Mutating a minibinder against an SOS response-associated peptidase

A cysteine just behind the first methionine is the signature residue of the SOS response-associated peptidases, and it borders the site studied here on the Marinobacter protein. All structures are computed, and every effect comes from comparing predicted interfaces rather than from measurement.

Target: MCGRYNVIDDPKVQDLLTILGIPLRAQTRLNIAPGGSGQIVYQTAQQRTLVDAIWSLLIERKPDNTGYRPSPRYSTFNARAGSLASSPLWKARLHRQRAIIPASGFHEWTGEKGHKQCYHIRAAKGAIAFAGLYELWDFDGDLVPAYTIITLPPPPGSHIFTPRACR

Starting binder, 72 residues: EKYAPLKLIAQDKKGEIFFVMKDEKENTGKLLYYSEEKNEAVLKSIKVEEKDGKYYAKVTIDGKEKDLVSIN

Structure prediction before any mutation:
Amino acid sequence: MCGRYNVIDDPKVQDLLTILGIPLRAQTRLNIAPGGSGQIVYQTAQQRTLVDAIWSLLIERKPDNTGYRPSPRYSTFNARAGSLASSPLWKARLHRQRAIIPASGFHEWTGEKGHKQCYHIRAAKGAIAFAGLYELWDFDGDLVPAYTIITLPPPPGSHIFTPRACR
Amino acid sequence: EKYAPLKLIAQDKKGEIFFVMKDEKENTGKLLYYSEEKNEAVLKSIKVEEKDGKYYAKVTIDGKEKDLVSIN
């Protein structure tokens, strides 16, 4: 389960944004967690847009009116690919609400019962582009972007990585 | 089972974004898309060619051919 990632404003991430047609720089954000704020790229009819967004597809207004938070009813920061056909939440957005989430690296928790280890995973070259789904929620005219990251079972043999201990 | 983020993203000639899951040691993968004809999400097996560090796939979605090239 992907529950932490980093974005570093460096040439790797900038090259990805340039390839995506985004003339803006990414903002460095370390240890982005579910409910935190990341940046996403999505496409409307003619143009790709980079925006701040909440890492949880379902969100609600905070009780103290200081912003928005993940809905407590459902955990919606990851969408399993196998659930996309059976979940109205995911299926509806796969059609027209696809997003790209730039990242420099992410953390993966793996191992057997009682022996979990945290690994920091980076691409061999360049930046990472996660696949995701997004929504632009309208809270009385306040447009609030939110997203989920699509996840898959890893391919066979994916346990053979060059791991780094979490820092 | 463990889950990892989907990392391979591609585009067509118009810049439309597509999600592809490349098989590790094969010239194959799976395309994840929404089928308007079937009104459902589809995970379709496809052939994926590698050339000069990029991935290419010719796919058919709802009867329309698309040429995809990897972004990352």

Each variant is compared with the parent, the best design so far. Mutations and bare position numbers refer to the binder; three-letter residues are the target's unless marked otherwise.

1. The Y3F/P5V/Q11N/L32V variant, modelled with the target, is seemingly a much weaker binder. In the N-terminal loop, position 3 loses Met1, Arg80 and Thr151 to Pro153, and position 5 loses Cys2, Phe106 and Phe130. On the strands, the shorter side chain at 11 drops its hydrogen bond to Arg48, and 32 keeps only Leu94. The pose shifts, and no single mutation can be blamed.

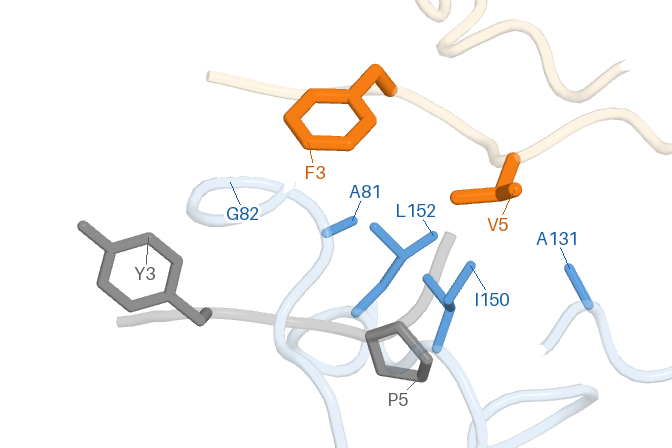
Y3F and P5V near target Ala131, Ile150 and Leu152, with the old binder laid onto the new pose, old side chains gray, new ones orange and target residues blue. These views use one predicted model apiece and draw its polar contacts as dashes; the text counts only contacts that most of the models share.

2. Per the model, binding after I9V moves neither up nor down. This first-strand position lets go of Ala129 but still touches Ile100 and Ala131, so a smaller hydrophobic group apparently suffices. The parent stays.

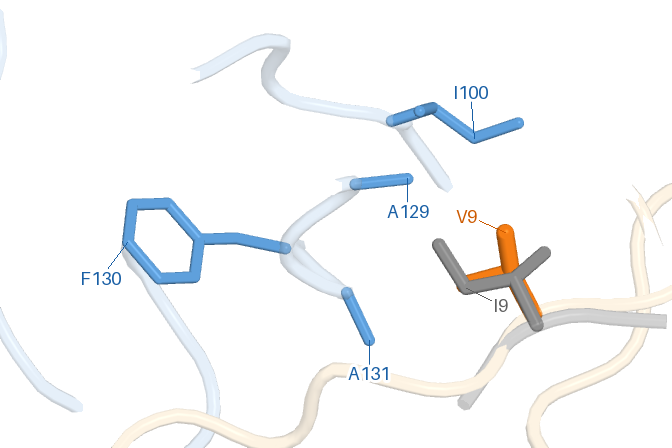
I9V beside target Ile100, Ala129 and Ala131.

3. Predicted engagement of the target by Y3I/L6Y wanes. Position 3 trades its Met1 backbone bond and Arg80 packing for Cys2 and Phe130. Binder Leu6 lies against Ala131, Ile150 and Leu152, with backbone hydrogen bonds to the first two, whereas tyrosine only grazes Ile160. The ring may be too bulky, though either mutation could displace the loop.

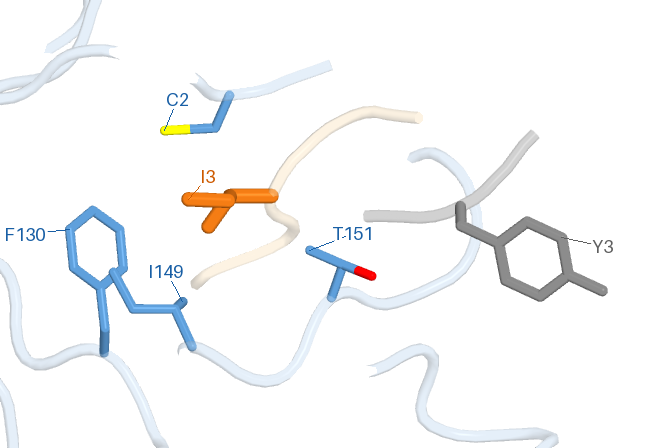
Y3I near target Cys2, Phe130 and Thr151, with the old binder laid onto the new pose.

4. Carrying P5H, the binder is impaired in predicted binding. Proline nestles against Cys2, Phe106 and Phe130; histidine merely brushes Pro154 and Pro155. The pose shifts and binder Tyr3 loses its Met1 bond. Proline probably both fills this hydrophobic patch and stiffens the loop.

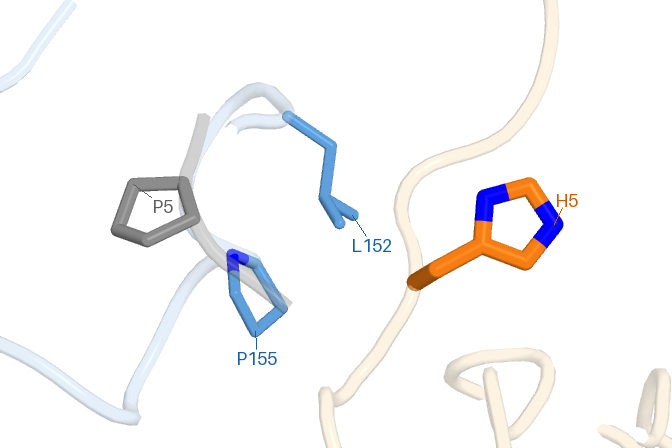
P5H near target Leu152 and Pro155, with the old binder laid onto the new pose.

5. If E16D/F18L/A41T/I71V is made, the binder is expected to bind far worse. Shortening the second-strand acid at 16 breaks its salt bridge with Arg98. Fourth-strand position 41 swaps Leu84 for Leu94, and nearby binder Asn39 loses its backbone bond to Lys91. Position 18 has no stable contact either way, while loop position 71 adds Leu16 and Ile19. The lost bonds are plausible causes, but neither is isolated.

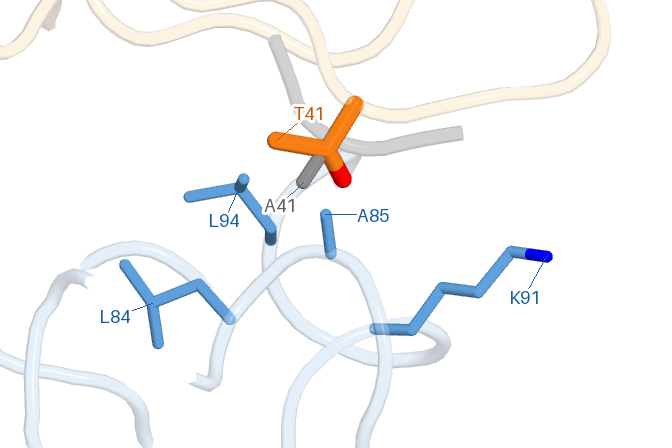
A41T among target Leu84, Ala85, Lys91 and Leu94.

6. The A41I variant is seemingly a weaker binder in the model. Isoleucine keeps alanine's contacts with helical Leu84 and Ala85 and adds Lys91 and Leu94, but binder Tyr34 loses Leu94. A branched side chain may crowd this spot.

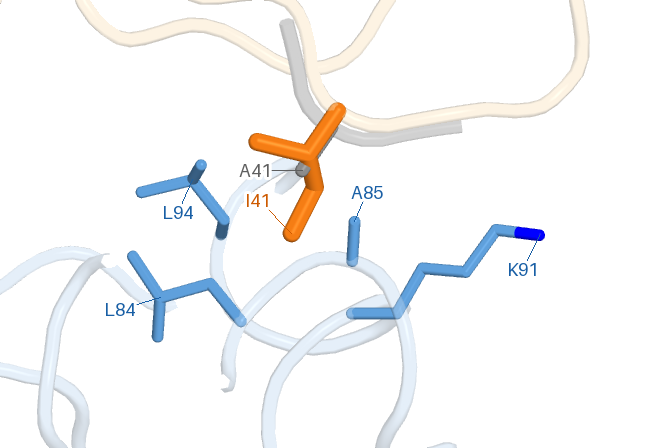
A41I among target Leu84, Ala85, Lys91 and Leu94.

7. Per the model, binding after Y3E/I9V moves upward. Glutamate preserves tyrosine's Met1 bond and packing, including against positively charged Arg80, and adds hydrogen bonds to Thr151 and the Leu152 backbone. Position 9 keeps its contacts. Since I9V alone is neutral, Y3E is the likelier contributor in this background. Both mutations enter the parent.

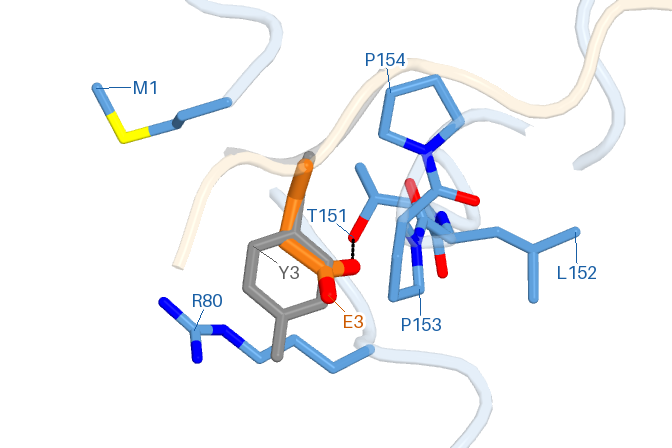
Y3E beside target Met1, Arg80, Thr151 and Leu152.

8. Computed engagement of the target by M21Q intensifies. On the second strand, glutamine packs against Leu152 and Pro155 as methionine does, and also hydrogen-bonds to the Pro153 backbone. An amide on a side chain of similar length probably satisfies an exposed carbonyl. M21Q is carried forward.

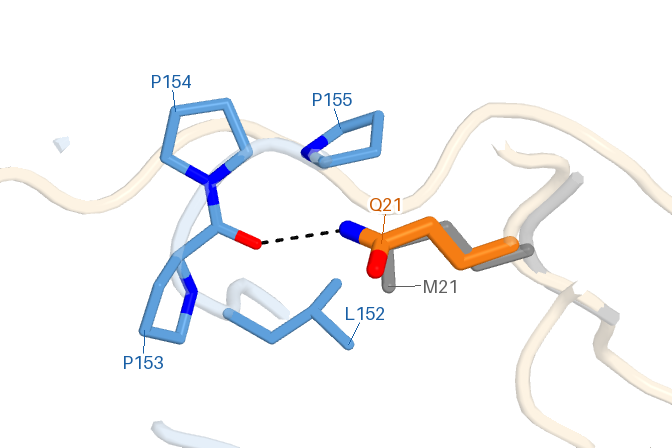
M21Q beside target Leu152, Pro153 and Pro155.

9. Carrying G15R, the binder is essentially unchanged in predicted binding. This second-strand position keeps its backbone bond to Arg48 and adds bonds to Gln43 and the Leu20 backbone. It also brings positive charge close to Arg48, which may cancel the gains. The parent stays.

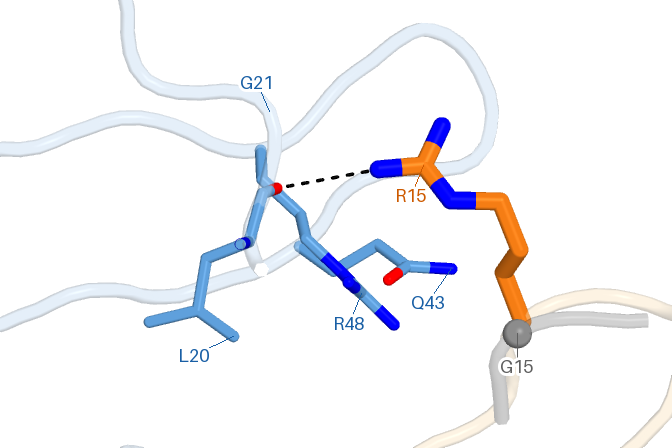
G15R near target Leu20, Gln43 and Arg48.

10. If A4M/K7M/V20I/V42I is made, the binder is expected to bind better. In the loop, methionine at 4 adds Phe106 while keeping Pro154 and the Leu152 backbone bond. Methionine at 7 touches the same Phe106, Ile128, Phe130 and Phe161 as lysine, without bringing a charge into that oily cluster. Strand positions 20 and 42 make no lasting target contact. Credit cannot be divided, and all four join the parent.

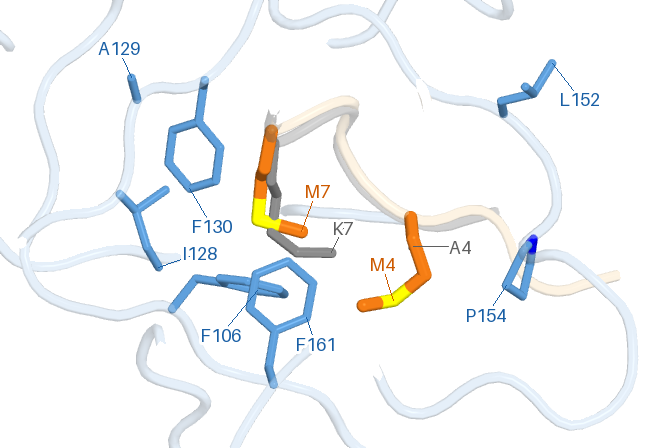
A4M and K7M among target Phe106, Ile128, Phe130, Pro154 and Phe161.

11. The modelled E1L/P5I/E16D/K22L variant is seemingly a much weaker binder. Position 5 leaves Cys2, Phe106 and Phe130 for a backbone bond to Leu152, and binder Glu3 loses Thr151, suggesting that the loop slips out of register. Position 16 exchanges the Arg98 salt bridge for a Gln43 hydrogen bond. The new leucine at 1 finds Thr110, while 22 remains marginal.

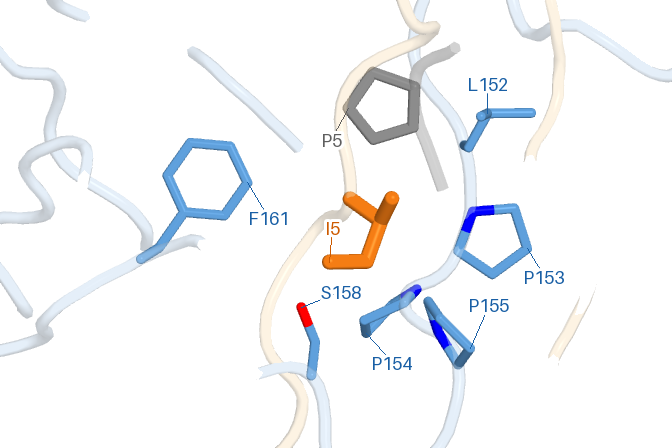
P5I near target Leu152 to Pro155, with the old binder laid onto the new pose.

12. Per the model, binding after E1D/E3L stays about level. Position 1 loses only a faint touch on Arg80. Leucine at 3 gives up the parent's Arg80 salt bridge and its bonds to Thr151 and Leu152, yet keeps the Met1 backbone bond and most packing. Those polar contacts therefore seem dispensable here. The parent stays.

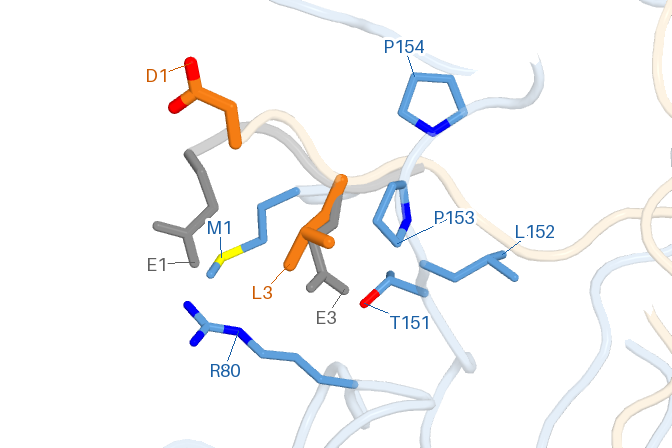
E3L and E1D near target Met1, Arg80 and Leu152.

13. Predicted engagement of the target by L6I/D52E persists unchanged. Isoleucine keeps the backbone bonds to Ala131 and Ile150 and packs on Ala131 in place of Thr151, so a similarly sized aliphatic group seems to serve. Loop position 52 has no regular target contact. Neither mutation is kept.

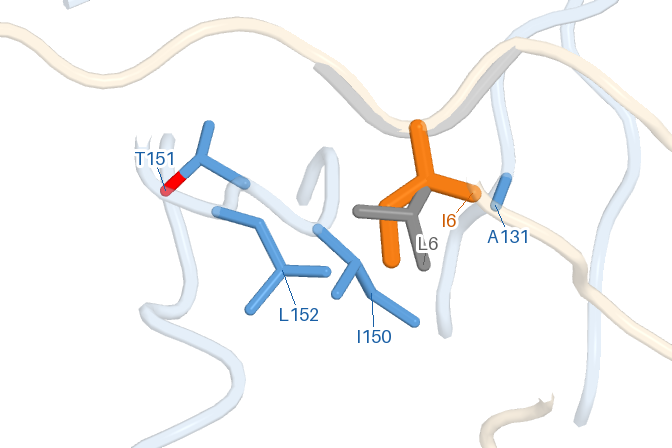
L6I among target Ala131, Ile150, Thr151 and Leu152.

14. Carrying E3Y/M4A, the binder is about equal to the parent in predicted binding. These reversions remove glutamate's polar contacts and methionine's packing on Phe106 and Pro154, but the backbone bonds to Met1 and Leu152 survive. The contacts do not explain why undoing parts of earlier gains costs so little. The parent stays.

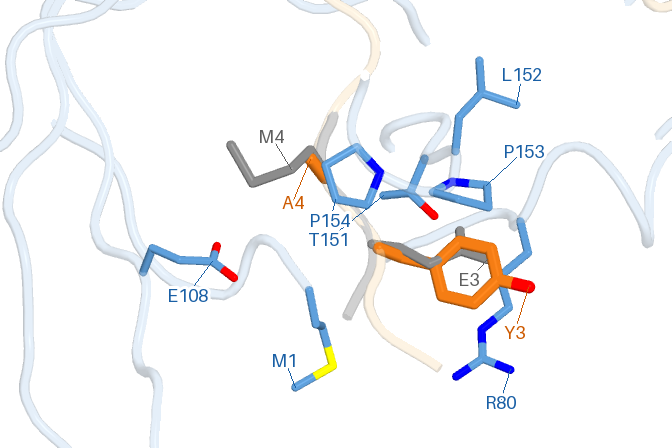
E3Y and M4A near target Met1, Arg80, Leu152 and Pro154.

15. If K2E/M4E/V9I/Y34F is made, the binder is expected to bind far worse. Position 2 loses its hydrogen bond to the Trp109 backbone. Position 4 loses Phe106 and its Leu152 bond and sits near Glu108, where like charges may repel. Binder Leu6 also loses its Ala131 bond. Position 9 gains Ala131 and third-strand position 34 loses Leu94. The disturbed loop is the likeliest cause.

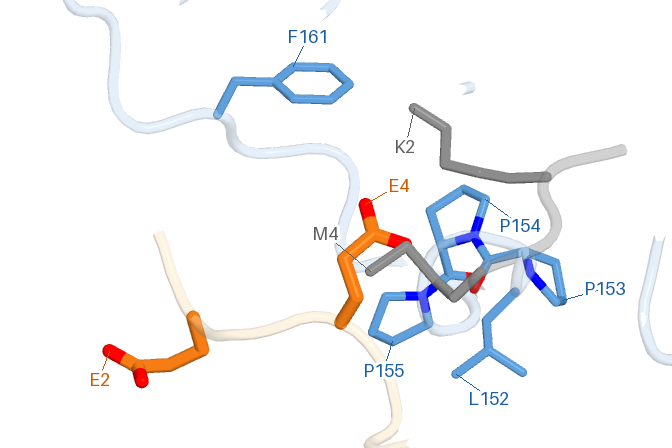
M4E and K2E near target Leu152 to Pro155, with the old binder laid onto the new pose.

16. The L6S/V9I/N39Y/L43F variant is seemingly a much weaker binder in the model. Small, polar serine loses the backbone bonds to Ala131 and Ile150 and nearly all of leucine's packing, while binder Met7 leaves Phe106 and Ile128. On the fourth strand, 39 loses its Lys91 bond and 43 loses Leu152. Position 9 again gains Ala131. L6S is a suspect, but is not isolated.

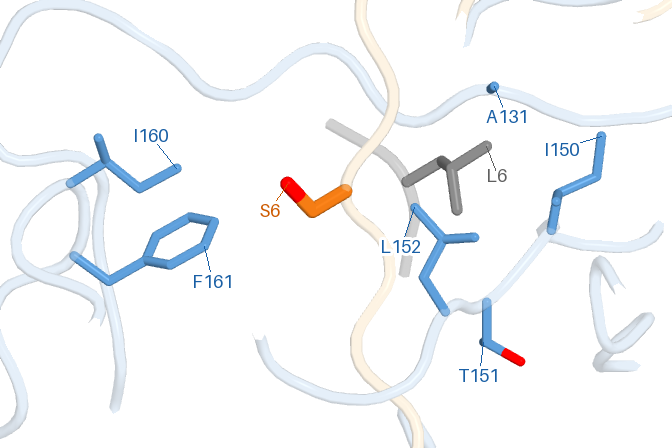
L6S near target Ala131, Ile150 and Leu152.

The best design is variant 10, which carries Y3E/A4M/K7M/I9V/V20I/M21Q/V42I. Its interface is confidently modelled, and it is predicted to bind far better than the start.

Final binder: EKEMPLMLVAQDKKGEIFFIQKDEKENTGKLLYYSEEKNEAILKSIKVEEKDGKYYAKVTIDGKEKDLVSIN

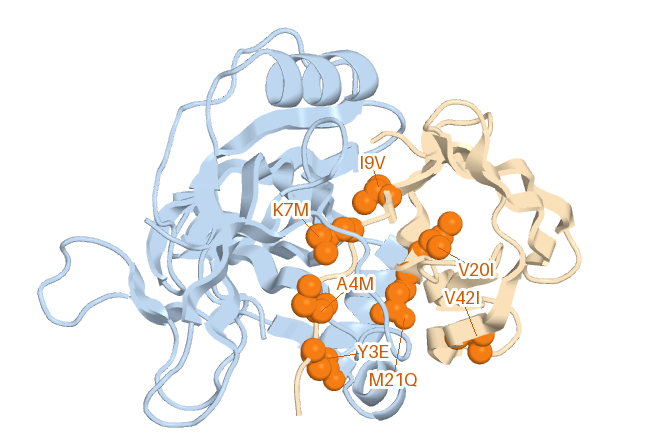
The final complex, with the target pale blue, the binder pale orange and side chains that differ from the start as orange spheres.

The predictions favor an N-terminal loop held in register by backbone bonds from position 3 to Met1, 4 to Leu152, and 6 to Ala131 and Ile150. They favor proline at 5 and leucine or isoleucine at 6. Position 3 accepts glutamate, tyrosine or leucine, and 4 accepts methionine or alanine. Methionine at 7 plausibly suits the phenylalanine cluster, though it is never tested alone.

On the strands, they favor valine or isoleucine at 9, glutamine at 21 for the Pro153 backbone, and alanine at 41. The best design also keeps glutamate at 16 against Arg98, and binder Phe19, Leu32 and Tyr34 around Leu94.

The clearest changes to avoid are histidine at 5 and isoleucine at 41. Other replacements at 5, tyrosine or serine at 6, aspartate at 16, and acids at 2 and 4 also appear disfavored, though only in combination with other mutations.